Interviewer: The site on this Actinoplanes ankyrin repeat protein mixes acidic side chains and histidines on helices with hydrophobic residues in loops. How does a nanobody satisfy both kinds of surface?

The target is: MGDAYLAHHAVEMGDLESLREEIANGADIEAVLGNISLLQHALDVEISGIHGGHGMHVDLTALVLAAGADPFRKTGWNEISAVEMAEEGGHWLAVALFRAWGHRDS

The starting nanobody is: EVQLVESGGGQVETGGSLRLSCQASGSLAGIVVTAWFRQRPGKEREFVATILQSLTVRTYGSSVKGRFTISRDNAKSTVYLQMNSLKPEDTAVYYCYAWEIGKESWGQGTQVTVSS

Designer: Its CDR2 meets the acids and nearby helical surface, CDR3 reaches the first helix and a loop, and framework residues help surround the target's Trp77. Numbering is sequential along each chain. All the complexes here are computed models, and every binding outcome is a prediction drawn from them.

Interviewer: What does leucine in place of the binder's Ile101 do?

Designer: Predicted affinity falls. Leucine keeps the target's His8 and His9 but trades Tyr5 for Glu12, suggesting that isoleucine's shape suits this helix better.

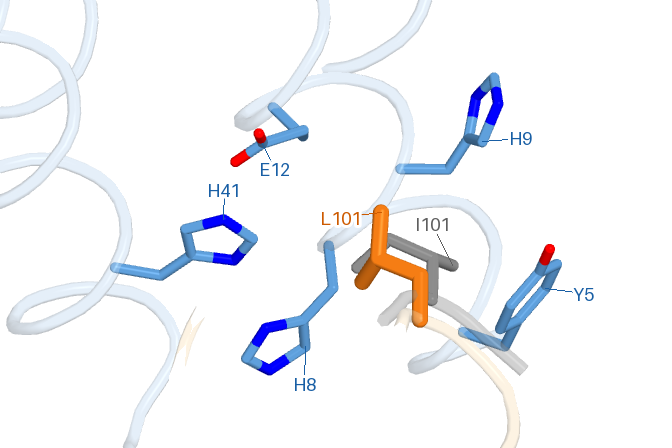
Leucine (orange) replaces Ile101 (gray) near the target's Tyr5, His8, His9 and Glu12 (blue). These views use one predicted model apiece and draw its polar contacts as dashes; the text goes by what most predictions agree on, which may be fewer bonds.

Interviewer: And phenylalanine in place of Trp99, also in CDR3?

Designer: The calculation disfavors it. Both rings lie against the target's Leu33 and Gly34, so the smaller one may simply cover less of that loop.

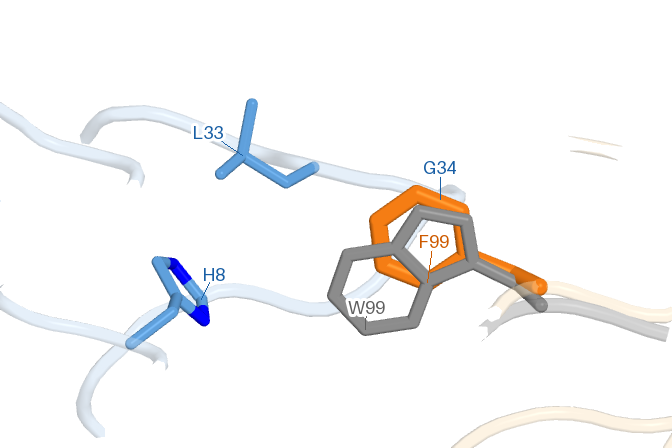
Phenylalanine replaces Trp99 near the target's Leu33 and Gly34.

Interviewer: What about tyrosine in place of Gln53, alanine in place of Ser54, tyrosine in place of Trp99 and threonine in place of Ile101?

Designer: This mutant is predicted to be very damaging, and no reliable complex emerges. It alters both CDR3 packing and the CDR2 residues that hydrogen-bond to the target's Glu12 and Asp44, so the blame cannot be assigned.

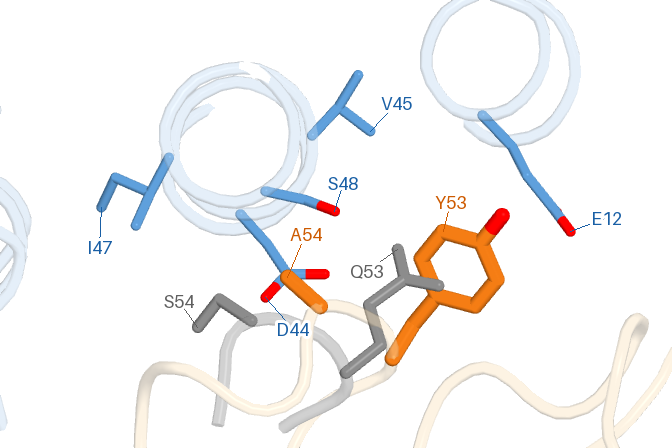
Tyrosine replaces Gln53 and alanine replaces Ser54 near the target's Glu12 and Asp44.

Interviewer: Isoleucine in place of Leu52, in CDR2?

Designer: The modelled interface deteriorates sharply. Either residue touches the target's Asp44, but the binder's neighboring Gln53 loses its hydrogen bond to Glu12. Branching close to the backbone may distort the loop.

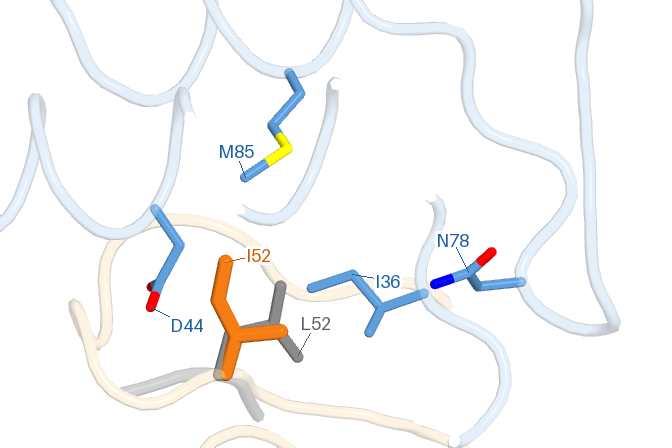
Isoleucine replaces Leu52 near the target's Asp44 and Met85.

Interviewer: Take asparagine in place of both Ser54 and Thr56, lysine in place of Tyr97 and threonine in place of Ile101.

Designer: Predicted affinity falls steeply, and the binder's placement becomes uncertain. The original residues touch the target's Asp44, His51, Trp77 and first helix, so several separate footholds change at once.

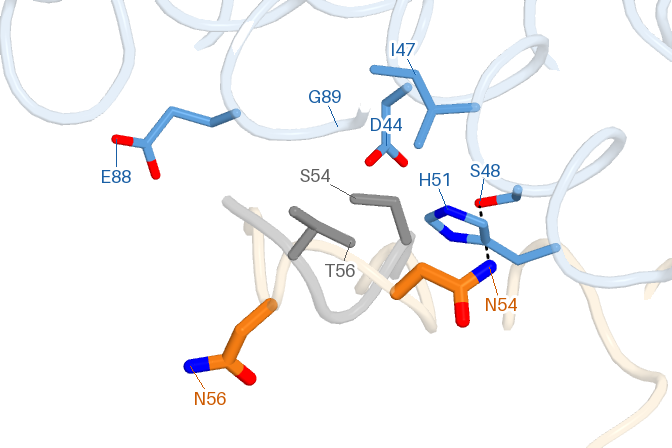
Asparagines replace Ser54 and Thr56 near the target's Asp44 and His51.

Interviewer: How does isoleucine in place of Trp99 fare?

Designer: It is strongly disfavored by the calculation, with no dependable binding mode. Hydrophobicity alone seems insufficient: the target's Leu33 and Gly34 probably need a broad, flat ring against them.

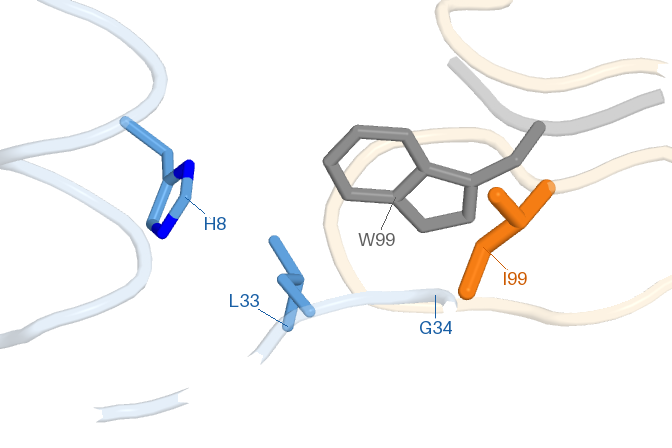
Isoleucine replaces Trp99 near the target's Leu33 and Gly34.

Interviewer: Arginine in place of Gln53?

Designer: That is predicted to boost binding. Glutamine hydrogen-bonds to the target's Glu12 and Asp44, whereas arginine forms salt bridges with both, plausibly because its positive charge complements the acidic pair. Nearby, the binder's Leu52 leaves Asp44 and rests on Met85. This becomes the best design so far, and the next mutant builds on it.

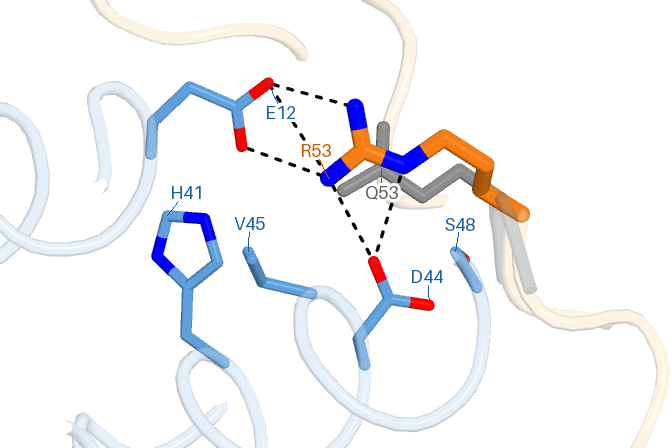
Arginine replaces Gln53 near the target's Glu12 and Asp44.

Interviewer: Then asparagine in place of Leu52, glutamate in place of Arg53, arginine in place of Thr59 and glutamine in place of Trp99?

Designer: The calculation heavily disfavors them and finds no convincing arrangement. Glutamate would face the target's acids with a like charge, and the ring on its Leu33 loop is gone, though neither effect is isolated.

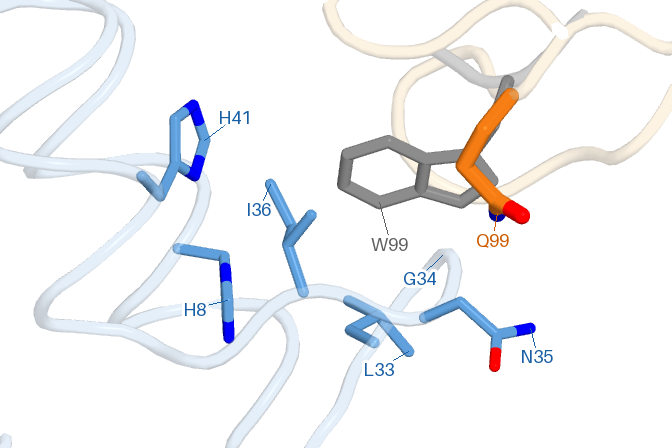
Glutamine replaces Trp99 near the target's Leu33, Gly34 and Ile36, with the mutant overlaid on the earlier design's pose.

Interviewer: What of proline in place of Val32, Ser54 and Thr59, with asparagine in place of Thr56?

Designer: These are predicted to diminish binding greatly, leaving no trustworthy pose. Prolines restrict the backbone and lack an amide hydrogen, which could matter where the binder's Ser54 backbone bonds to the target's Asp44.

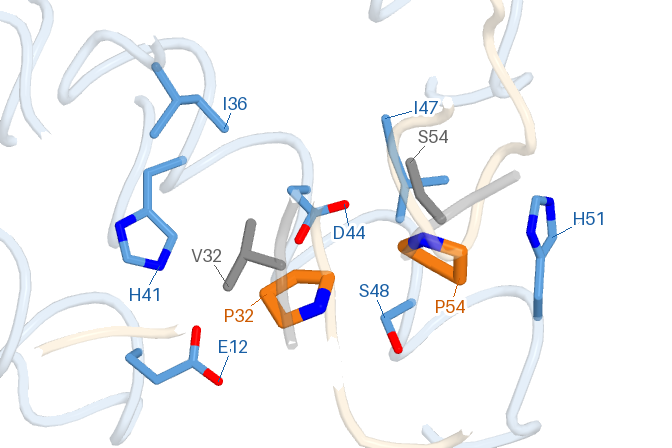
Prolines replace Val32 and Ser54 near the target's His41 and Asp44.

Interviewer: Consider threonine in place of Val32, alanine in place of Val33, methionine in place of Leu52 and leucine in place of Thr56.

Designer: The modelled interface deteriorates. Methionine reaches the target's Asp44 as well as Met85, but CDR1 loosens on His41 and lets go of Ile36, and leucine only grazes Glu88 and Gly89. The binder's Ser54 also loses its hydrogen bonds to Asp44. Any of these losses could contribute.

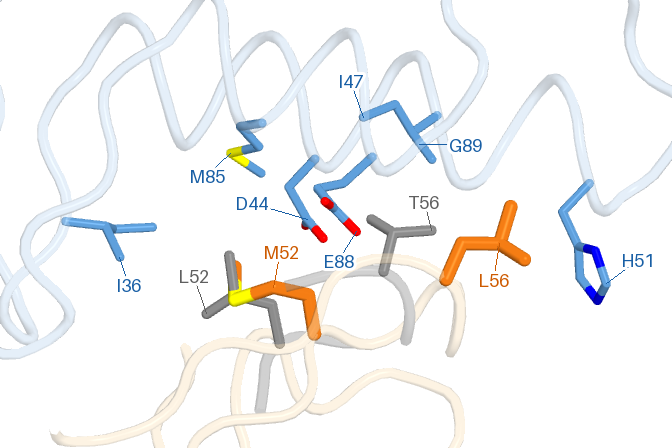
Methionine replaces Leu52 and leucine replaces Thr56 near the target's Asp44, Met85 and Glu88.

Interviewer: Isoleucine in place of Gly30, valine in place of Thr59, arginine in place of Tyr97 and glycine in place of Ile101?

Designer: Predicted affinity falls a long way, and the complex is poorly defined. Glycine removes the side chain spanning the target's Tyr5, His8, His9, Glu12 and His41, one plausible cause among several.

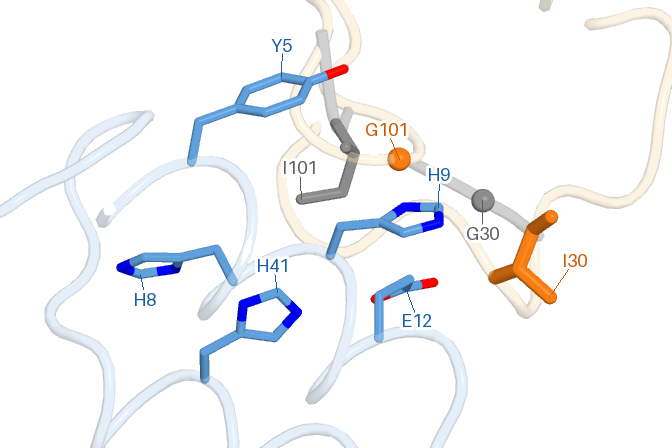
Isoleucine replaces Gly30 and glycine replaces Ile101 near the target's Tyr5, His8, His9 and Glu12.

Interviewer: And isoleucine in place of Val33, in CDR1?

Designer: It is predicted to be damaging. The larger side chain keeps the target's Ile36 and adds Trp77, so the contacts do not explain the loss.

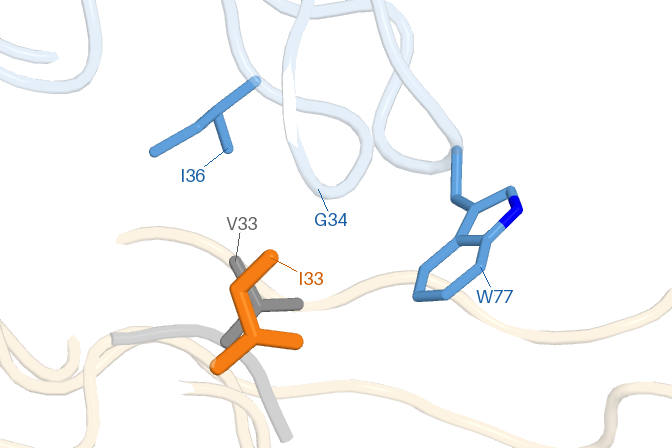
Isoleucine replaces Val33 near the target's Ile36 and Trp77.

Interviewer: What happens with methionine in place of Thr50, threonine in place of Val57, and glutamate in place of both Thr59 and Tyr97?

Designer: The modelled interface deteriorates badly. The binder's Glu59 gains a hydrogen bond to the backbone of the target's Asn78, but Thr57 only brushes Ile80 and Met85, and Glu97 abandons Trp77. The lost packing probably outweighs the new bond.

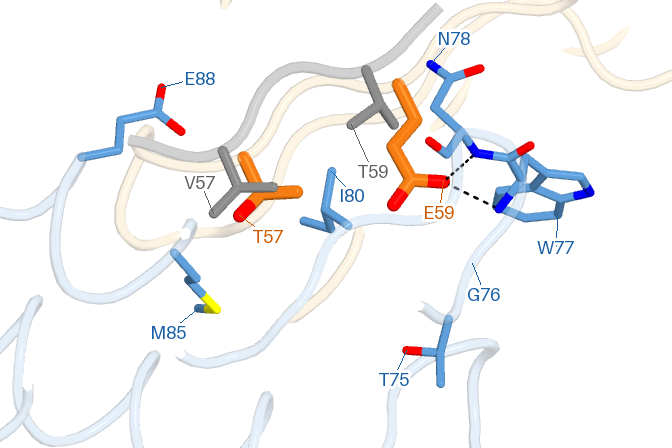
Threonine replaces Val57 and glutamate replaces Thr59 near the target's Trp77, Asn78, Ile80 and Met85.

Interviewer: How about phenylalanine in place of Trp99, now that the binder carries Arg53?

Designer: Again predicted affinity falls. Here tryptophan reaches the target's Ile36 in addition to Leu33 and Gly34. Phenylalanine misses Ile36, which supports the idea that ring size matters.

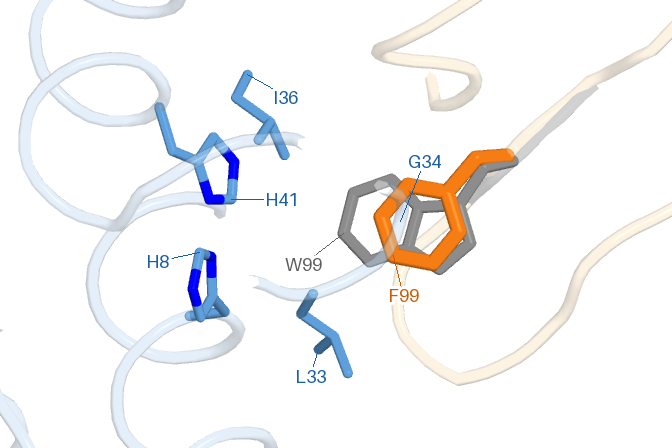
Phenylalanine replaces Trp99 near the target's Leu33, Gly34 and Ile36.

Interviewer: Serine in place of Thr56?

Designer: It is predicted to be tolerated, with little change either way. Threonine rests on the target's Glu88 and Gly89 while serine merely skims them, so the methyl group seems to contribute little. The best design so far keeps threonine.

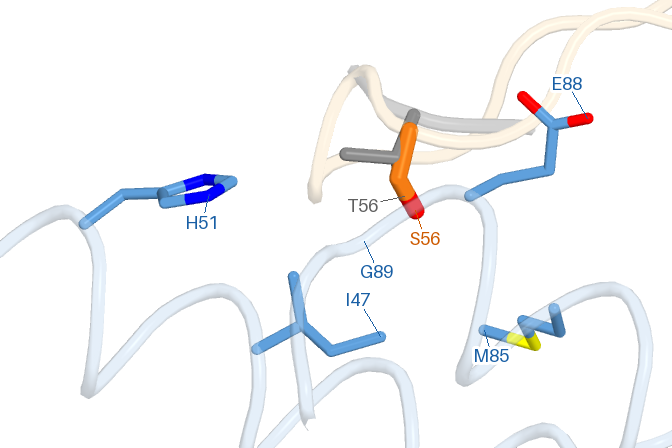
Serine replaces Thr56 near the target's Glu88 and Gly89.

Interviewer: Phenylalanine in place of Val32, tyrosine in place of Leu52, leucine in place of Thr56 and tryptophan in place of Tyr97?

Designer: The calculation strongly disfavors this mutant and gives no credible complex. Every side chain grows, so crowding is possible at the target's His41, Met85, Glu88 or Trp77, but no single substitution can be blamed.

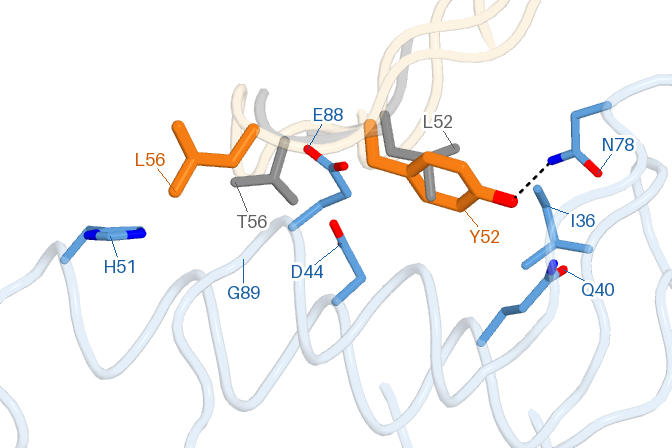
Tyrosine replaces Leu52 and leucine replaces Thr56 near the target's Ile36, Asn78 and Glu88.

Interviewer: And tyrosine in place of Leu52, alanine in place of Ser54, serine in place of Thr56 and lysine in place of Arg58?

Designer: The modelled interface improves. Tyrosine keeps the target's Met85, adds Ile36 and hydrogen-bonds to Asn78. Alanine gives up serine's side-chain bond to Asp44 but retains the backbone one. Ser56 touches the target lightly and Lys58 has no lasting contact, while the binder's Thr50 gains a hydrogen bond to Trp77. Tyrosine is a plausible contributor, but the credit belongs to the set, which is carried forward as the best design so far.

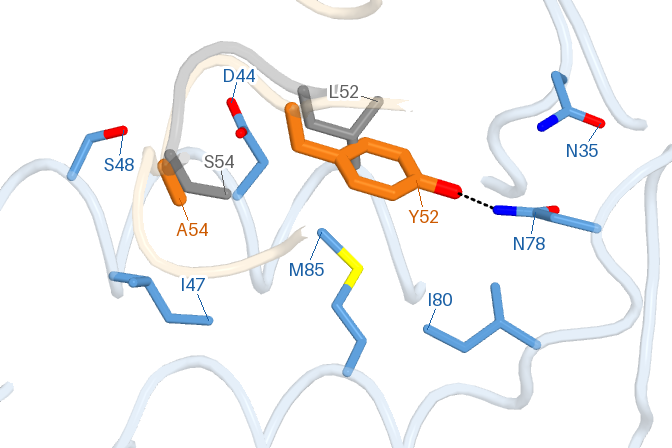
Tyrosine replaces Leu52 and alanine replaces Ser54 near the target's Asp44, Ile47, Asn78 and Met85.

Interviewer: What does arginine in place of Tyr97 do by itself?

Designer: It is predicted to be highly damaging. Arginine still lies against the target's Trp77, but the binder's Thr50 loses its bond to that residue, and Ile101 slips off the target's His9. The tyrosine ring may help seat the wider interface.

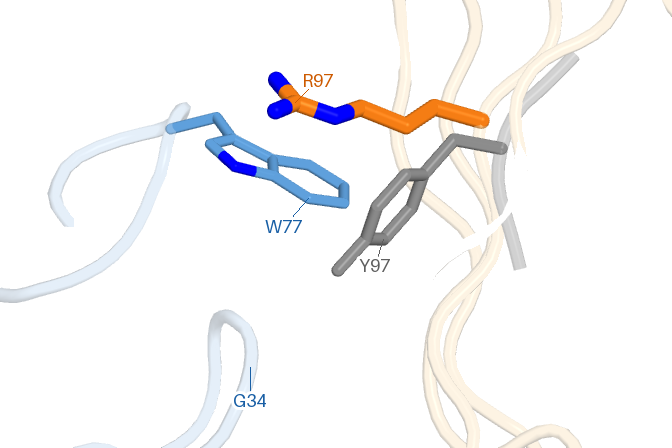
Arginine replaces Tyr97 near the target's Gly34 and Trp77.

Interviewer: Lysine in place of both Val32 and Ser56, glutamine in place of Tyr97 and tyrosine in place of Gly102?

Designer: Predicted affinity falls drastically, with no settled pose. Lysine may fit poorly where valine nestles against the target's His41 and Asp44, and the tyrosine beside Trp77 is lost too. The effects cannot be separated.

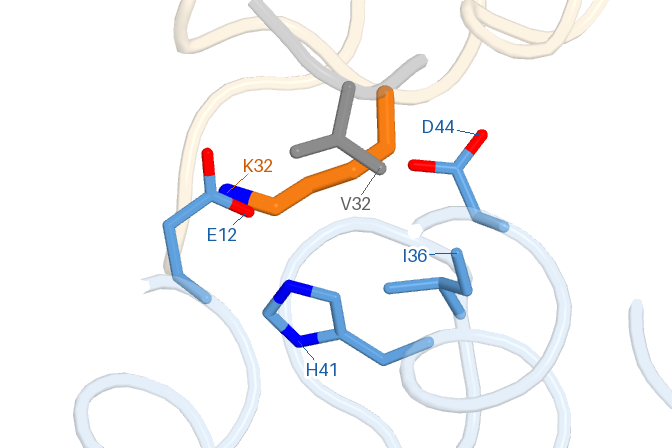
Lysine replaces Val32 near the target's His41 and Asp44.

Interviewer: Which design comes out best overall?

Designer: The one with Tyr52, Arg53, Ala54, Ser56 and Lys58. The calculation favors it by a wide margin over the start and models its interface with confidence.

Its sequence is: EVQLVESGGGQVETGGSLRLSCQASGSLAGIVVTAWFRQRPGKEREFVATIYRALSVKTYGSSVKGRFTISRDNAKSTVYLQMNSLKPEDTAVYYCYAWEIGKESWGQGTQVTVSS

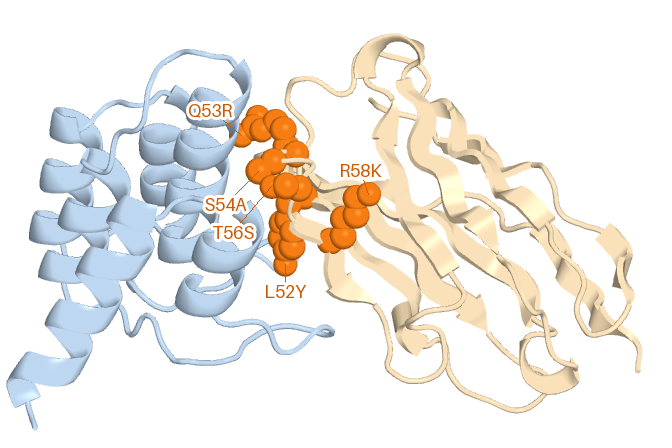
The final complex shows the target in pale blue and the binder in pale orange, with side chains that differ from the start as orange spheres.

Interviewer: So what does this target want from a binder?

Designer: The predictions favor arginine at binder position 53, pairing with the target's Glu12 and Asp44, and a small residue at 54 whose backbone bonds to Asp44. They favor tryptophan at 99 over the Leu33 loop, isoleucine at 101 along the first helix, and tyrosine at 97 beside Trp77, which the binder's Phe37, Phe47 and Thr50 also surround. Tyrosine at 52 suits the target's Ile36, Asn78 and Met85, at least with its accompanying substitutions. Compact valines at 32, 33 and 57 and threonine at 59 complete the packing, while 56 accepts serine or threonine. The predictions argue against shrinking Trp99, putting isoleucine at 33 or 52, leucine at 101 or arginine at 97, and replacing several well-packed residues at once.